This site asks a binder to handle charged and greasy surface at once. The target, the UPF0102 protein HMPREF3127_03140 from Bacteroidota, presents an arginine-rich helical face beside hydrophobic side chains and acidic loops. The binder is a nanobody. Every structure and binding effect here is a model's prediction, plausible perhaps, but never measured.

Target: MAKHLETGEWGEQMAMEYLVKIGYKIVLRNWRFKNLEVDLIVVDKDTLVFVEVKTRSGTDFGEPYEFVDRKKQRLLIRAAQAYILKTGYVGEVRFDVVAITKSPKTALNHIKDAFWDS

Starting nanobody: QVQLVESGGGLVQPGGSLRLSCAASRSLSSFLIIGWYRQAPGKERESVASHLGGRYIDYADSVKGRFTISRDNAKNTVYLQMNSLKPEDTAVYYCTTVDRVSGEQSWGQGTQVTVSS

The predicted pose of the binder on its target:
Amino acid sequence: MAKHLETGEWGEQMAMEYLVKIGYKIVLRNWRFKNLEVDLIVVDKDTLVFVEVKTRSGTDFGEPYEFVDRKKQRLLIRAAQAYILKTGYVGEVRFDVVAITKSPKTALNHIKDAFWDS
Amino acid sequence: QVQLVESGGGLVQPGGSLRLSCAASRSLSSFLIIGWYRQAPGKERESVASHLGGRYIDYADSVKGRFTISRDNAKNTVYLQMNSLKPEDTAVYYCTTVDRVSGEQSWGQGTQVTVSS
């Protein structure tokens, strides 16, 4: 059934399964508001976590795939504020990156608190 | 419940600078969001700069590179340094906070910034 998922859809599914396995709760997938998007919104205990999923299907040369550029970081922070104001969320917030390489072997790297130097 | 007092507004020529201050009646660590909004005559209030969680900063595209938000936790004060001011920056500037525990949003009374030749 999931045999031919697009690479991005496959990556989001893998990220969700991993996050659930380590005890996070999924709140929303593909949250959108105006021009803002968040791949996954989850809860880690008392912390609301905004997750960017990066998926790479090959071993091509290129930029480090865990990197989220400044423009995307800014948009994610803006999206988080919109979500908080819209929902009335109270508590701590965090930004994580889940980077997944599909081939030659599936590899997953979870970077907690990825935007800590902003 | 929280008191927010803005200061530092005024009249300035294009290209000039102003520094706005917002003194809060409580520790800045009690807020999930601390920000600056502005409202020009006949326009809706818009976000200018904000801190989320005390760590993450966002700027409106129209002010990026010209405005800098900062904070002094010891003085419970948030600043907005505004450089290279343009007539389009003319507005009432408001400090706002979102309480970390209650989620209540609070606003100051605003300070007028006028950029005119």

Numbering runs sequentially along each chain, not by an antibody scheme. Edited residues are always the nanobody's, and their contact partners the target's. Each variant is compared with the parent, the best design so far, whose edits carry forward.

## Variant 1: L52Q, Y56W

In CDR2, L52 packs against target I77, Q81, V93 and F95, while Y56 contacts I77, F95 and F115 and hydrogen-bonds to D113. The pair is predicted to be very harmful, leaving no reliable pose. Added polarity or bulk could be responsible.

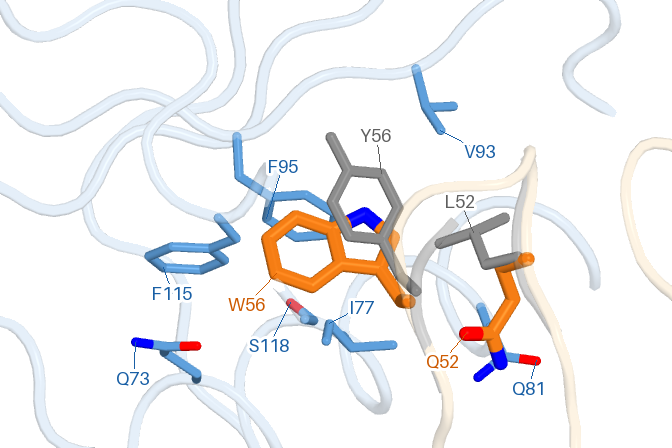
L52Q and Y56W overlaid on the parent's pose near I77 and F95, with old side chains gray, new ones orange and target residues blue. In every panel, a dashed line is a polar contact in that particular model; the text goes by what most predictions agree on, which may be fewer bonds.

## Variant 2: Y59D

Y59 in CDR2 makes a backbone hydrogen bond to target R78. Aspartate here is predicted to be helpful and joins the parent. It keeps that bond and adds a backbone hydrogen bond and salt bridge to R74. Negative charge likely suits these arginines.

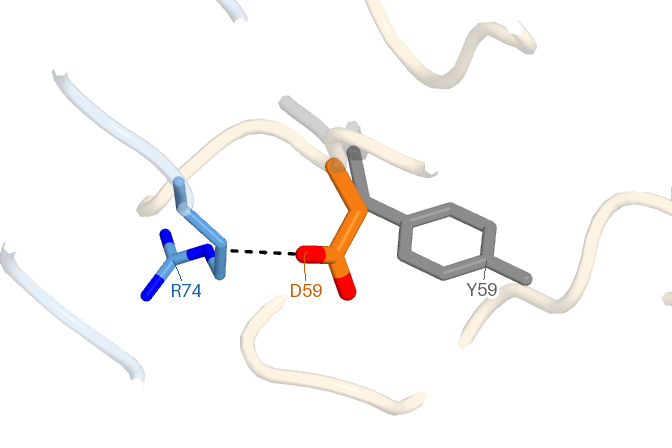
Y59D with target R74.

## Variant 3: L52N

L52 lies against the target's I77, V93 and F95 patch. The prediction is strongly harmful, with no trustworthy pose. Asparagine is close to leucine in size, so burying a polar amide is the likely cost.

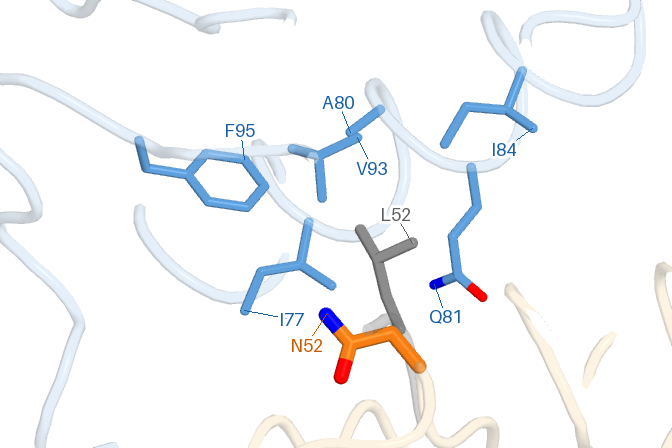
L52N overlaid on the parent's pose near I77, V93 and F95.

## Variant 4: Y56F, S102T

Y56 combines ring packing with its bond to target D113, and S102 in CDR3 grazes V90. Together the edits are predicted to be helpful, and both stay. F56 retains the packing without the bond, and T102 still grazes V90. The hydroxyl at 56 seems dispensable, though neither edit can be credited alone.

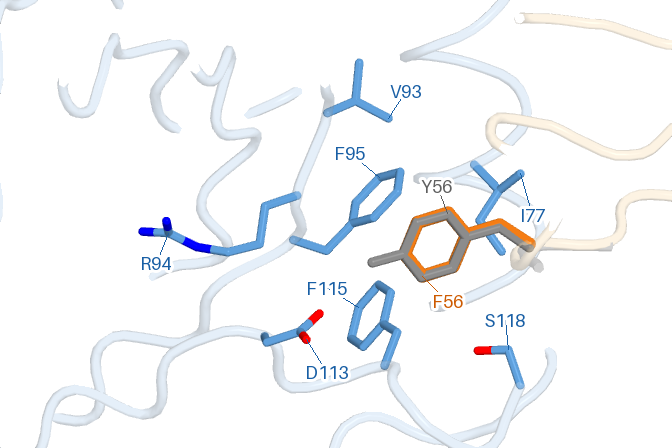
Y56F with I77, F95, D113 and F115.

## Variant 5: L52Y, R55S, R100F

Besides L52's packing, this touches two salt bridges: CDR2's R55 to target D113 and CDR3's R100 to E92. R55 also rests on W116. The set is predicted to be severely harmful, and no dependable pose emerges. Lost charge pairs or crowding at 52 may explain it.

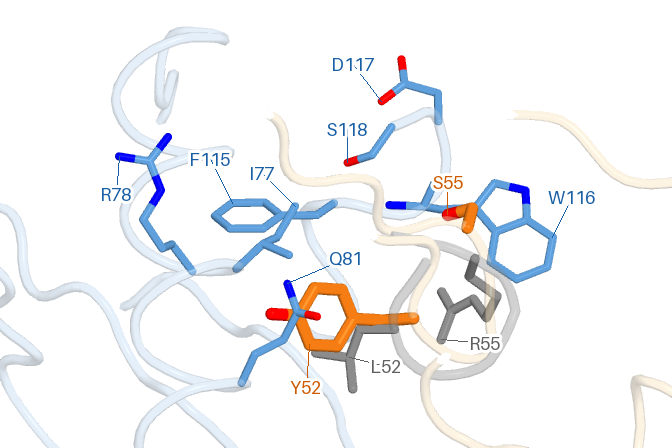
L52Y and R55S overlaid on the parent's pose near I77 and W116.

## Variant 6: L52F, R55F, R100L

The same leucine and two salt-bridging arginines receive purely hydrophobic replacements. These come out as very harmful in prediction, without a credible pose. Extra greasy surface probably cannot replace pairing with the target's acids.

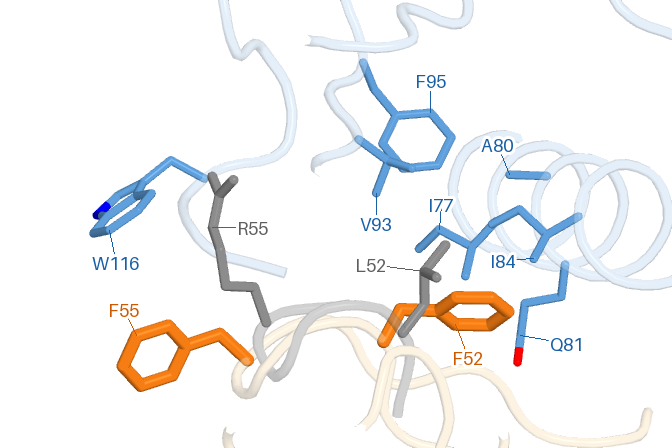
L52F and R55F overlaid on the parent's pose near F95 and W116.

## Variant 7: R55P, I57F, D58Y

Along CDR2, R55 pairs with target D113, I57 makes a backbone hydrogen bond to R70, and D58 packs and pairs with R78. A very harmful effect is predicted, and the pose is uncertain. Two salt bridges become impossible, and proline may distort the loop.

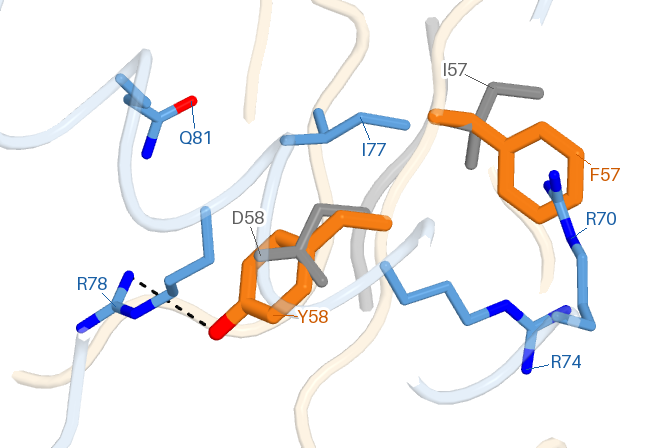
I57F and D58Y with R70, R74 and R78.

## Variant 8: L32V, I33V

In CDR1, L32 contacts target I84 and I33 contacts Q81. Shortening both is predicted to be highly harmful. The valines keep those partners, but nanobody L52 trades I77 for A80, R55 leaves W116, and I57 loses R70. The smaller side chains may let CDR2 shift.

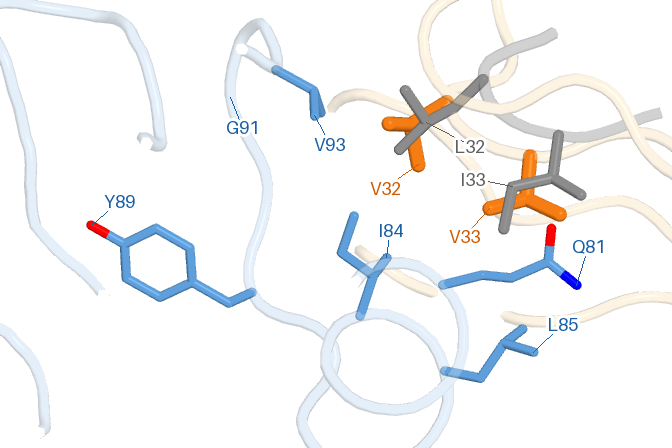
L32V and I33V with Q81 and I84.

## Variant 9: F56Y, D58L, R100V

F56 sits on the target's hydrophobic patch, while D58 and R100 pair with R78 and E92. This combination is expected to be very harmful. Y56 regains D113, L58 contacts I77, R78 and Q81, and V100 only brushes V90 and G91. Nanobody Y37 gains a hydrogen bond to Q81, but L52 loses I77 and Q81, and I57 loses R70. The additions apparently cannot offset this and two missing salt bridges.

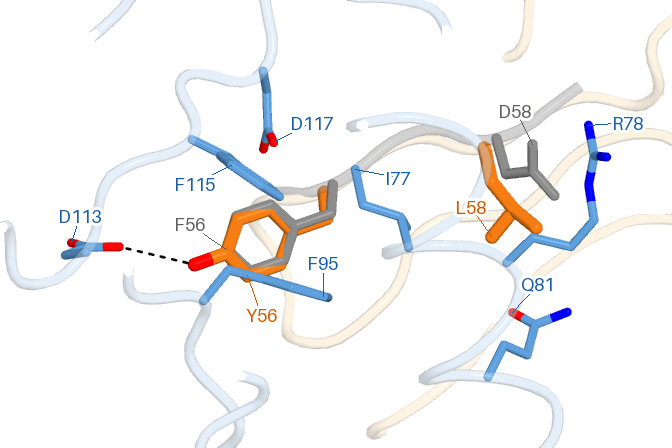
F56Y and D58L with I77, R78 and D113.

## Variant 10: I33F, L52V, R55M

I33 and L52 both touch target Q81, and R55 pairs with D113. No reliable pose results, and the edits are predicted to be very harmful. Crowding at 33, shorter reach at 52 and lost charge are all candidates.

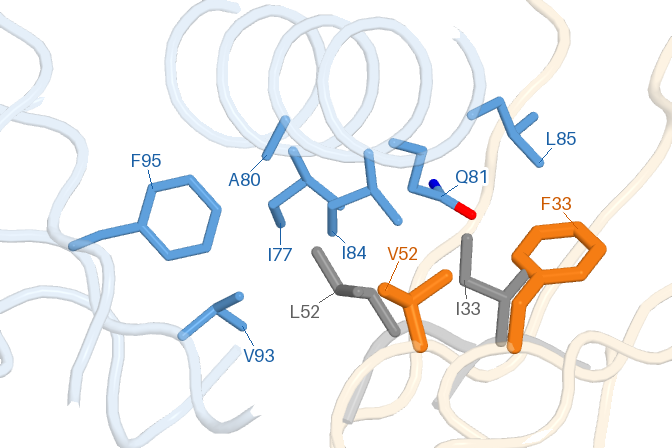
I33F and L52V overlaid on the parent's pose near Q81 and V93.

## Variant 11: L32Y, S50Q, R55M

L32 rests on target I84, S50 in CDR2 hydrogen-bonds to Q81, and R55 pairs with D113. The model predicts a strongly harmful change and cannot place the nanobody confidently. Larger residues at 32 and 50 may not fit, and methionine cannot form a salt bridge.

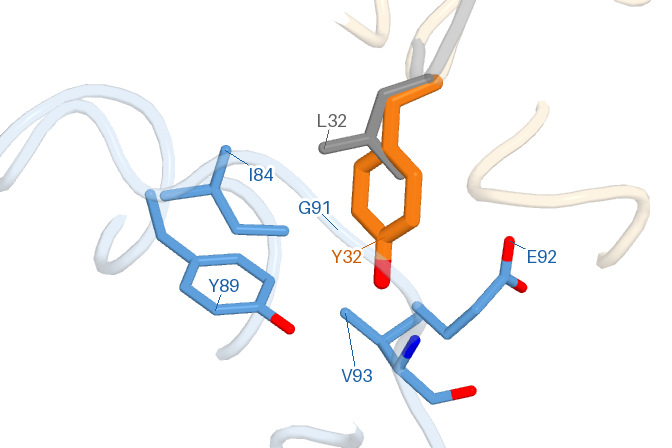
L32Y overlaid on the parent's pose near I84 and V93.

## Variant 12: I33L

I33 packs against target Q81. Its isomer is predicted to be very harmful. L33 keeps Q81 and adds L85, but nanobody L52 loses I77 and I57 loses R70. Branching at 33 may therefore influence how CDR2 sits.

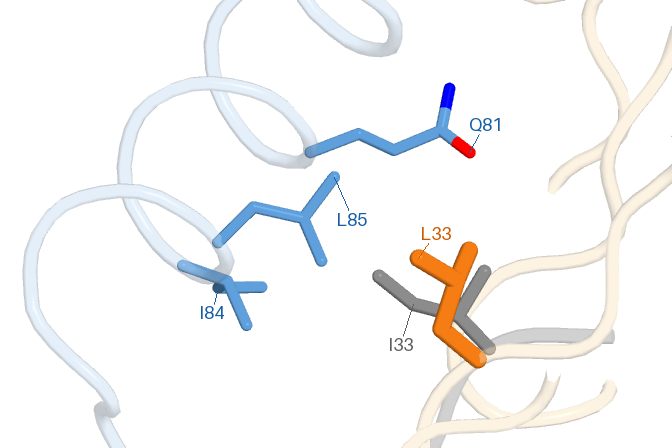
I33L with Q81, I84 and L85.

## Variant 13: F56V, D58Y, G103S

F56 covers target I77, F95 and F115, D58 pairs with R78, and G103 in CDR3 skims V90. The predicted effect is severely harmful, with no settled pose. Losing both the ring at 56 and the acid at 58 is a plausible cause.

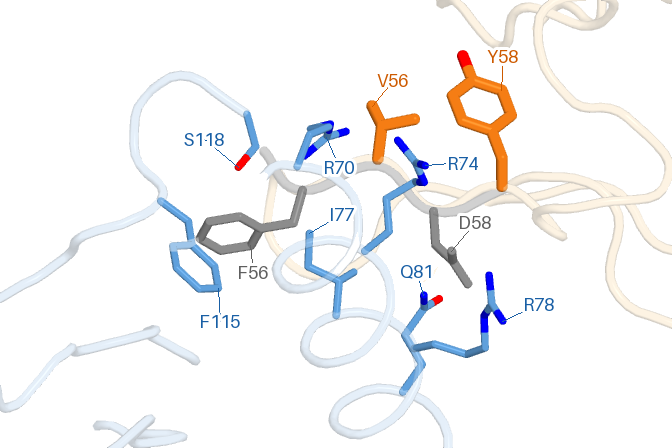
F56V and D58Y overlaid on the parent's pose near R78 and F115.

## Variant 14: D58L, D59S, V101L

D58 and D59 form salt bridges with target R78 and R74, and V101 in CDR3 brushes V90. This variant is predicted to be very harmful. L58 contacts I77, R78 and Q81, S59 retains only the R78 backbone bond, and L101 still brushes V90. Nanobody L52 loses I77, V93 and F95, suggesting that the acids help seat the loop.

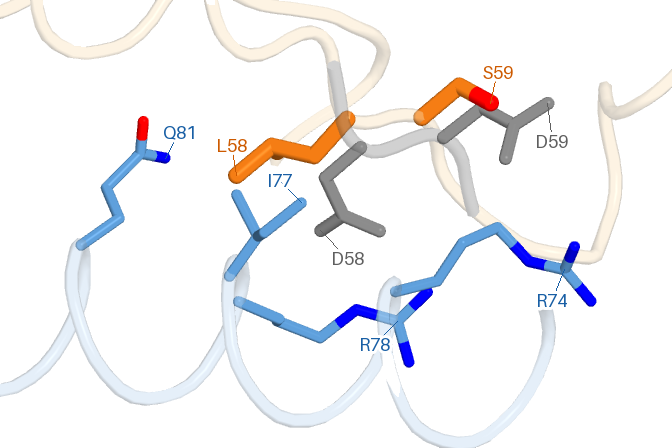
D58L and D59S with R74 and R78.

## Variant 15: D58W

D58 both packs and pairs with target R78. Tryptophan is predicted to be harmful. It keeps the packing without the salt bridge. Nanobody R100 gains a backbone bond to G91, but L52 loses I77, and the backbone bonds from I57 and D59 disappear. Charge at 58 seems more useful than bulk.

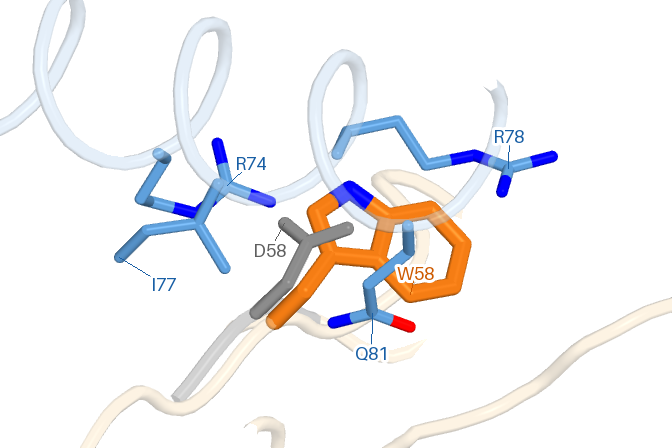
D58W with R74, I77 and R78.

## Variant 16: D59Q, V98I

D59 pairs with target R74, and V98 in CDR3 hardly reaches L85. The pair proves harmful in prediction. I98 now packs against L85, while Q59 keeps only the R78 backbone bond. Nanobody L52, R55 and I57 lose I77, W116 and R70 respectively. Removing the charge may outweigh the added packing.

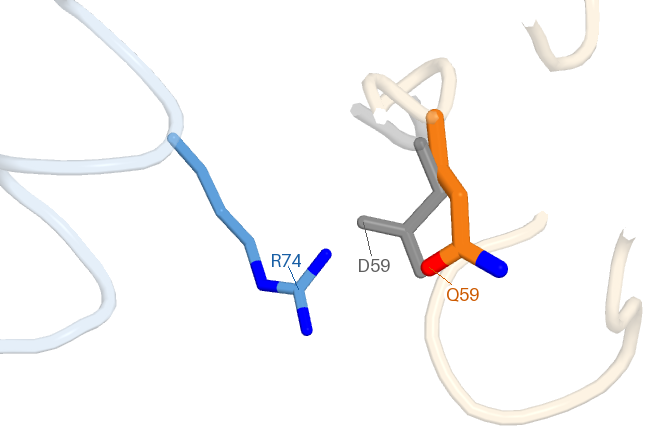
D59Q with R74.

## Variant 17: G53A, I57T, D59E

In CDR2, G53 has no consistent partner, I57 bonds through its backbone to target R70, and D59 engages R74 and R78. All three edits enter the parent, as the set is predicted to be helpful. A53 grazes V93, T57 keeps R70, and E59 makes backbone bonds to both arginines, retaining the charge without the salt bridge. The contacts don't clearly explain the gain.

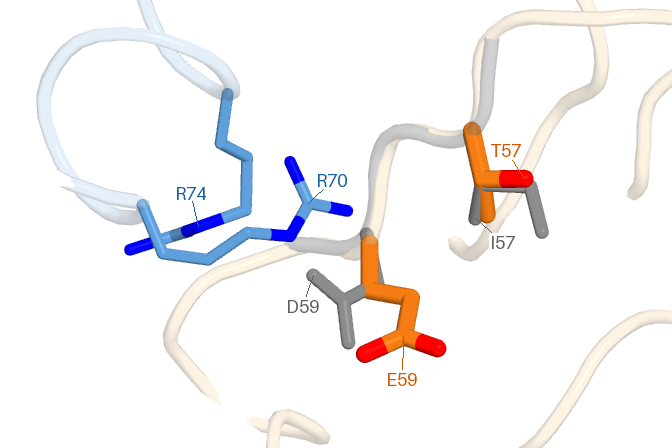
I57T and D59E with R70 and R74.

## Variant 18: A53V, F56L

A53 grazes target V93, and F56 lies on I77, F95 and F115. These edits are predicted to be highly harmful, yielding no convincing pose. Valine may crowd the loop, or leucine may cover the patch less well than a ring.

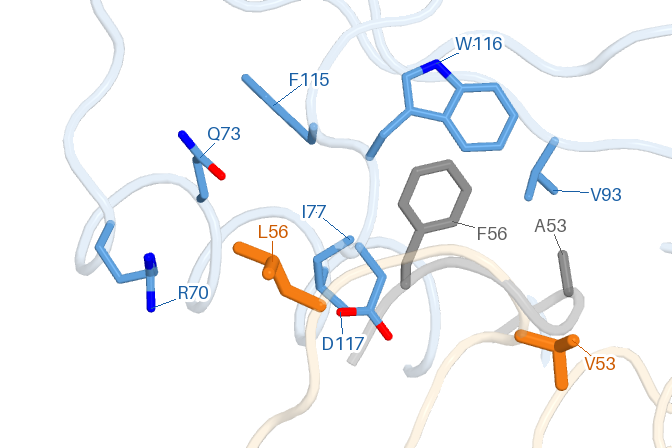
A53V and F56L overlaid on the parent's pose near I77, V93 and F115.

## Variant 19: F56Y, V101I

F56 packs against the same three target residues, and V101 skims V90. The pair is predicted to be harmless but no improvement, so the parent stands. Y56 restores the D113 hydrogen bond, and I101 still skims V90. That bond may just repay the cost of desolvating the hydroxyl.

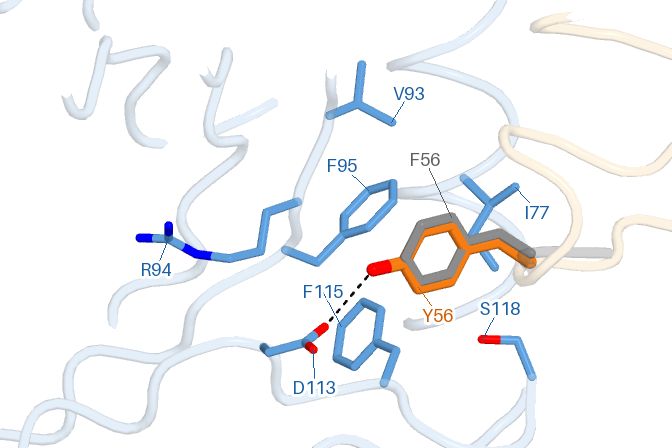
F56Y with I77, F95, D113 and F115.

## What the target wants

The best design is variant 17, carrying G53A, Y56F, I57T, Y59E and S102T. It has a confident modelled interface and is predicted to be far better than the start.

Final nanobody: QVQLVESGGGLVQPGGSLRLSCAASRSLSSFLIIGWYRQAPGKERESVASHLAGRFTDEADSVKGRFTISRDNAKNTVYLQMNSLKPEDTAVYYCTTVDRVTGEQSWGQGTQVTVSS

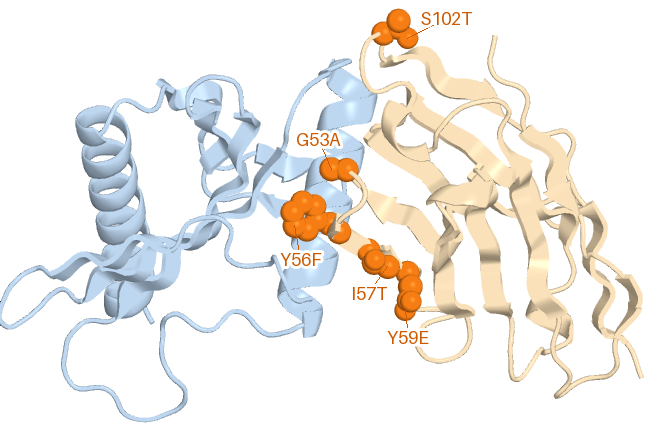
The final complex, with the target pale blue, the nanobody pale orange and side chains that differ from the start as orange spheres.

The predictions favor an interface led by CDR2, with leucine at 52 and phenylalanine or tyrosine at 56 covering the target's I77, V93, F95 and F115. They favor acids facing target R74 and R78: aspartate at 58 and aspartate or glutamate at 59, alongside the unedited framework D61. The backbone at 57 holds target R70.

Around this core, the favored designs keep L32 on target I84, and I33 and S50 on Q81. They also keep R55 and R100 paired with D113 and E92, although of these five positions only 33 is tested alone.

The predictions argue against a polar residue at 52, reshaping 33, or trading charge pairs for hydrophobic bulk. A new local contact is a poor bargain when CDR2 loses its hold on target I77 and R70.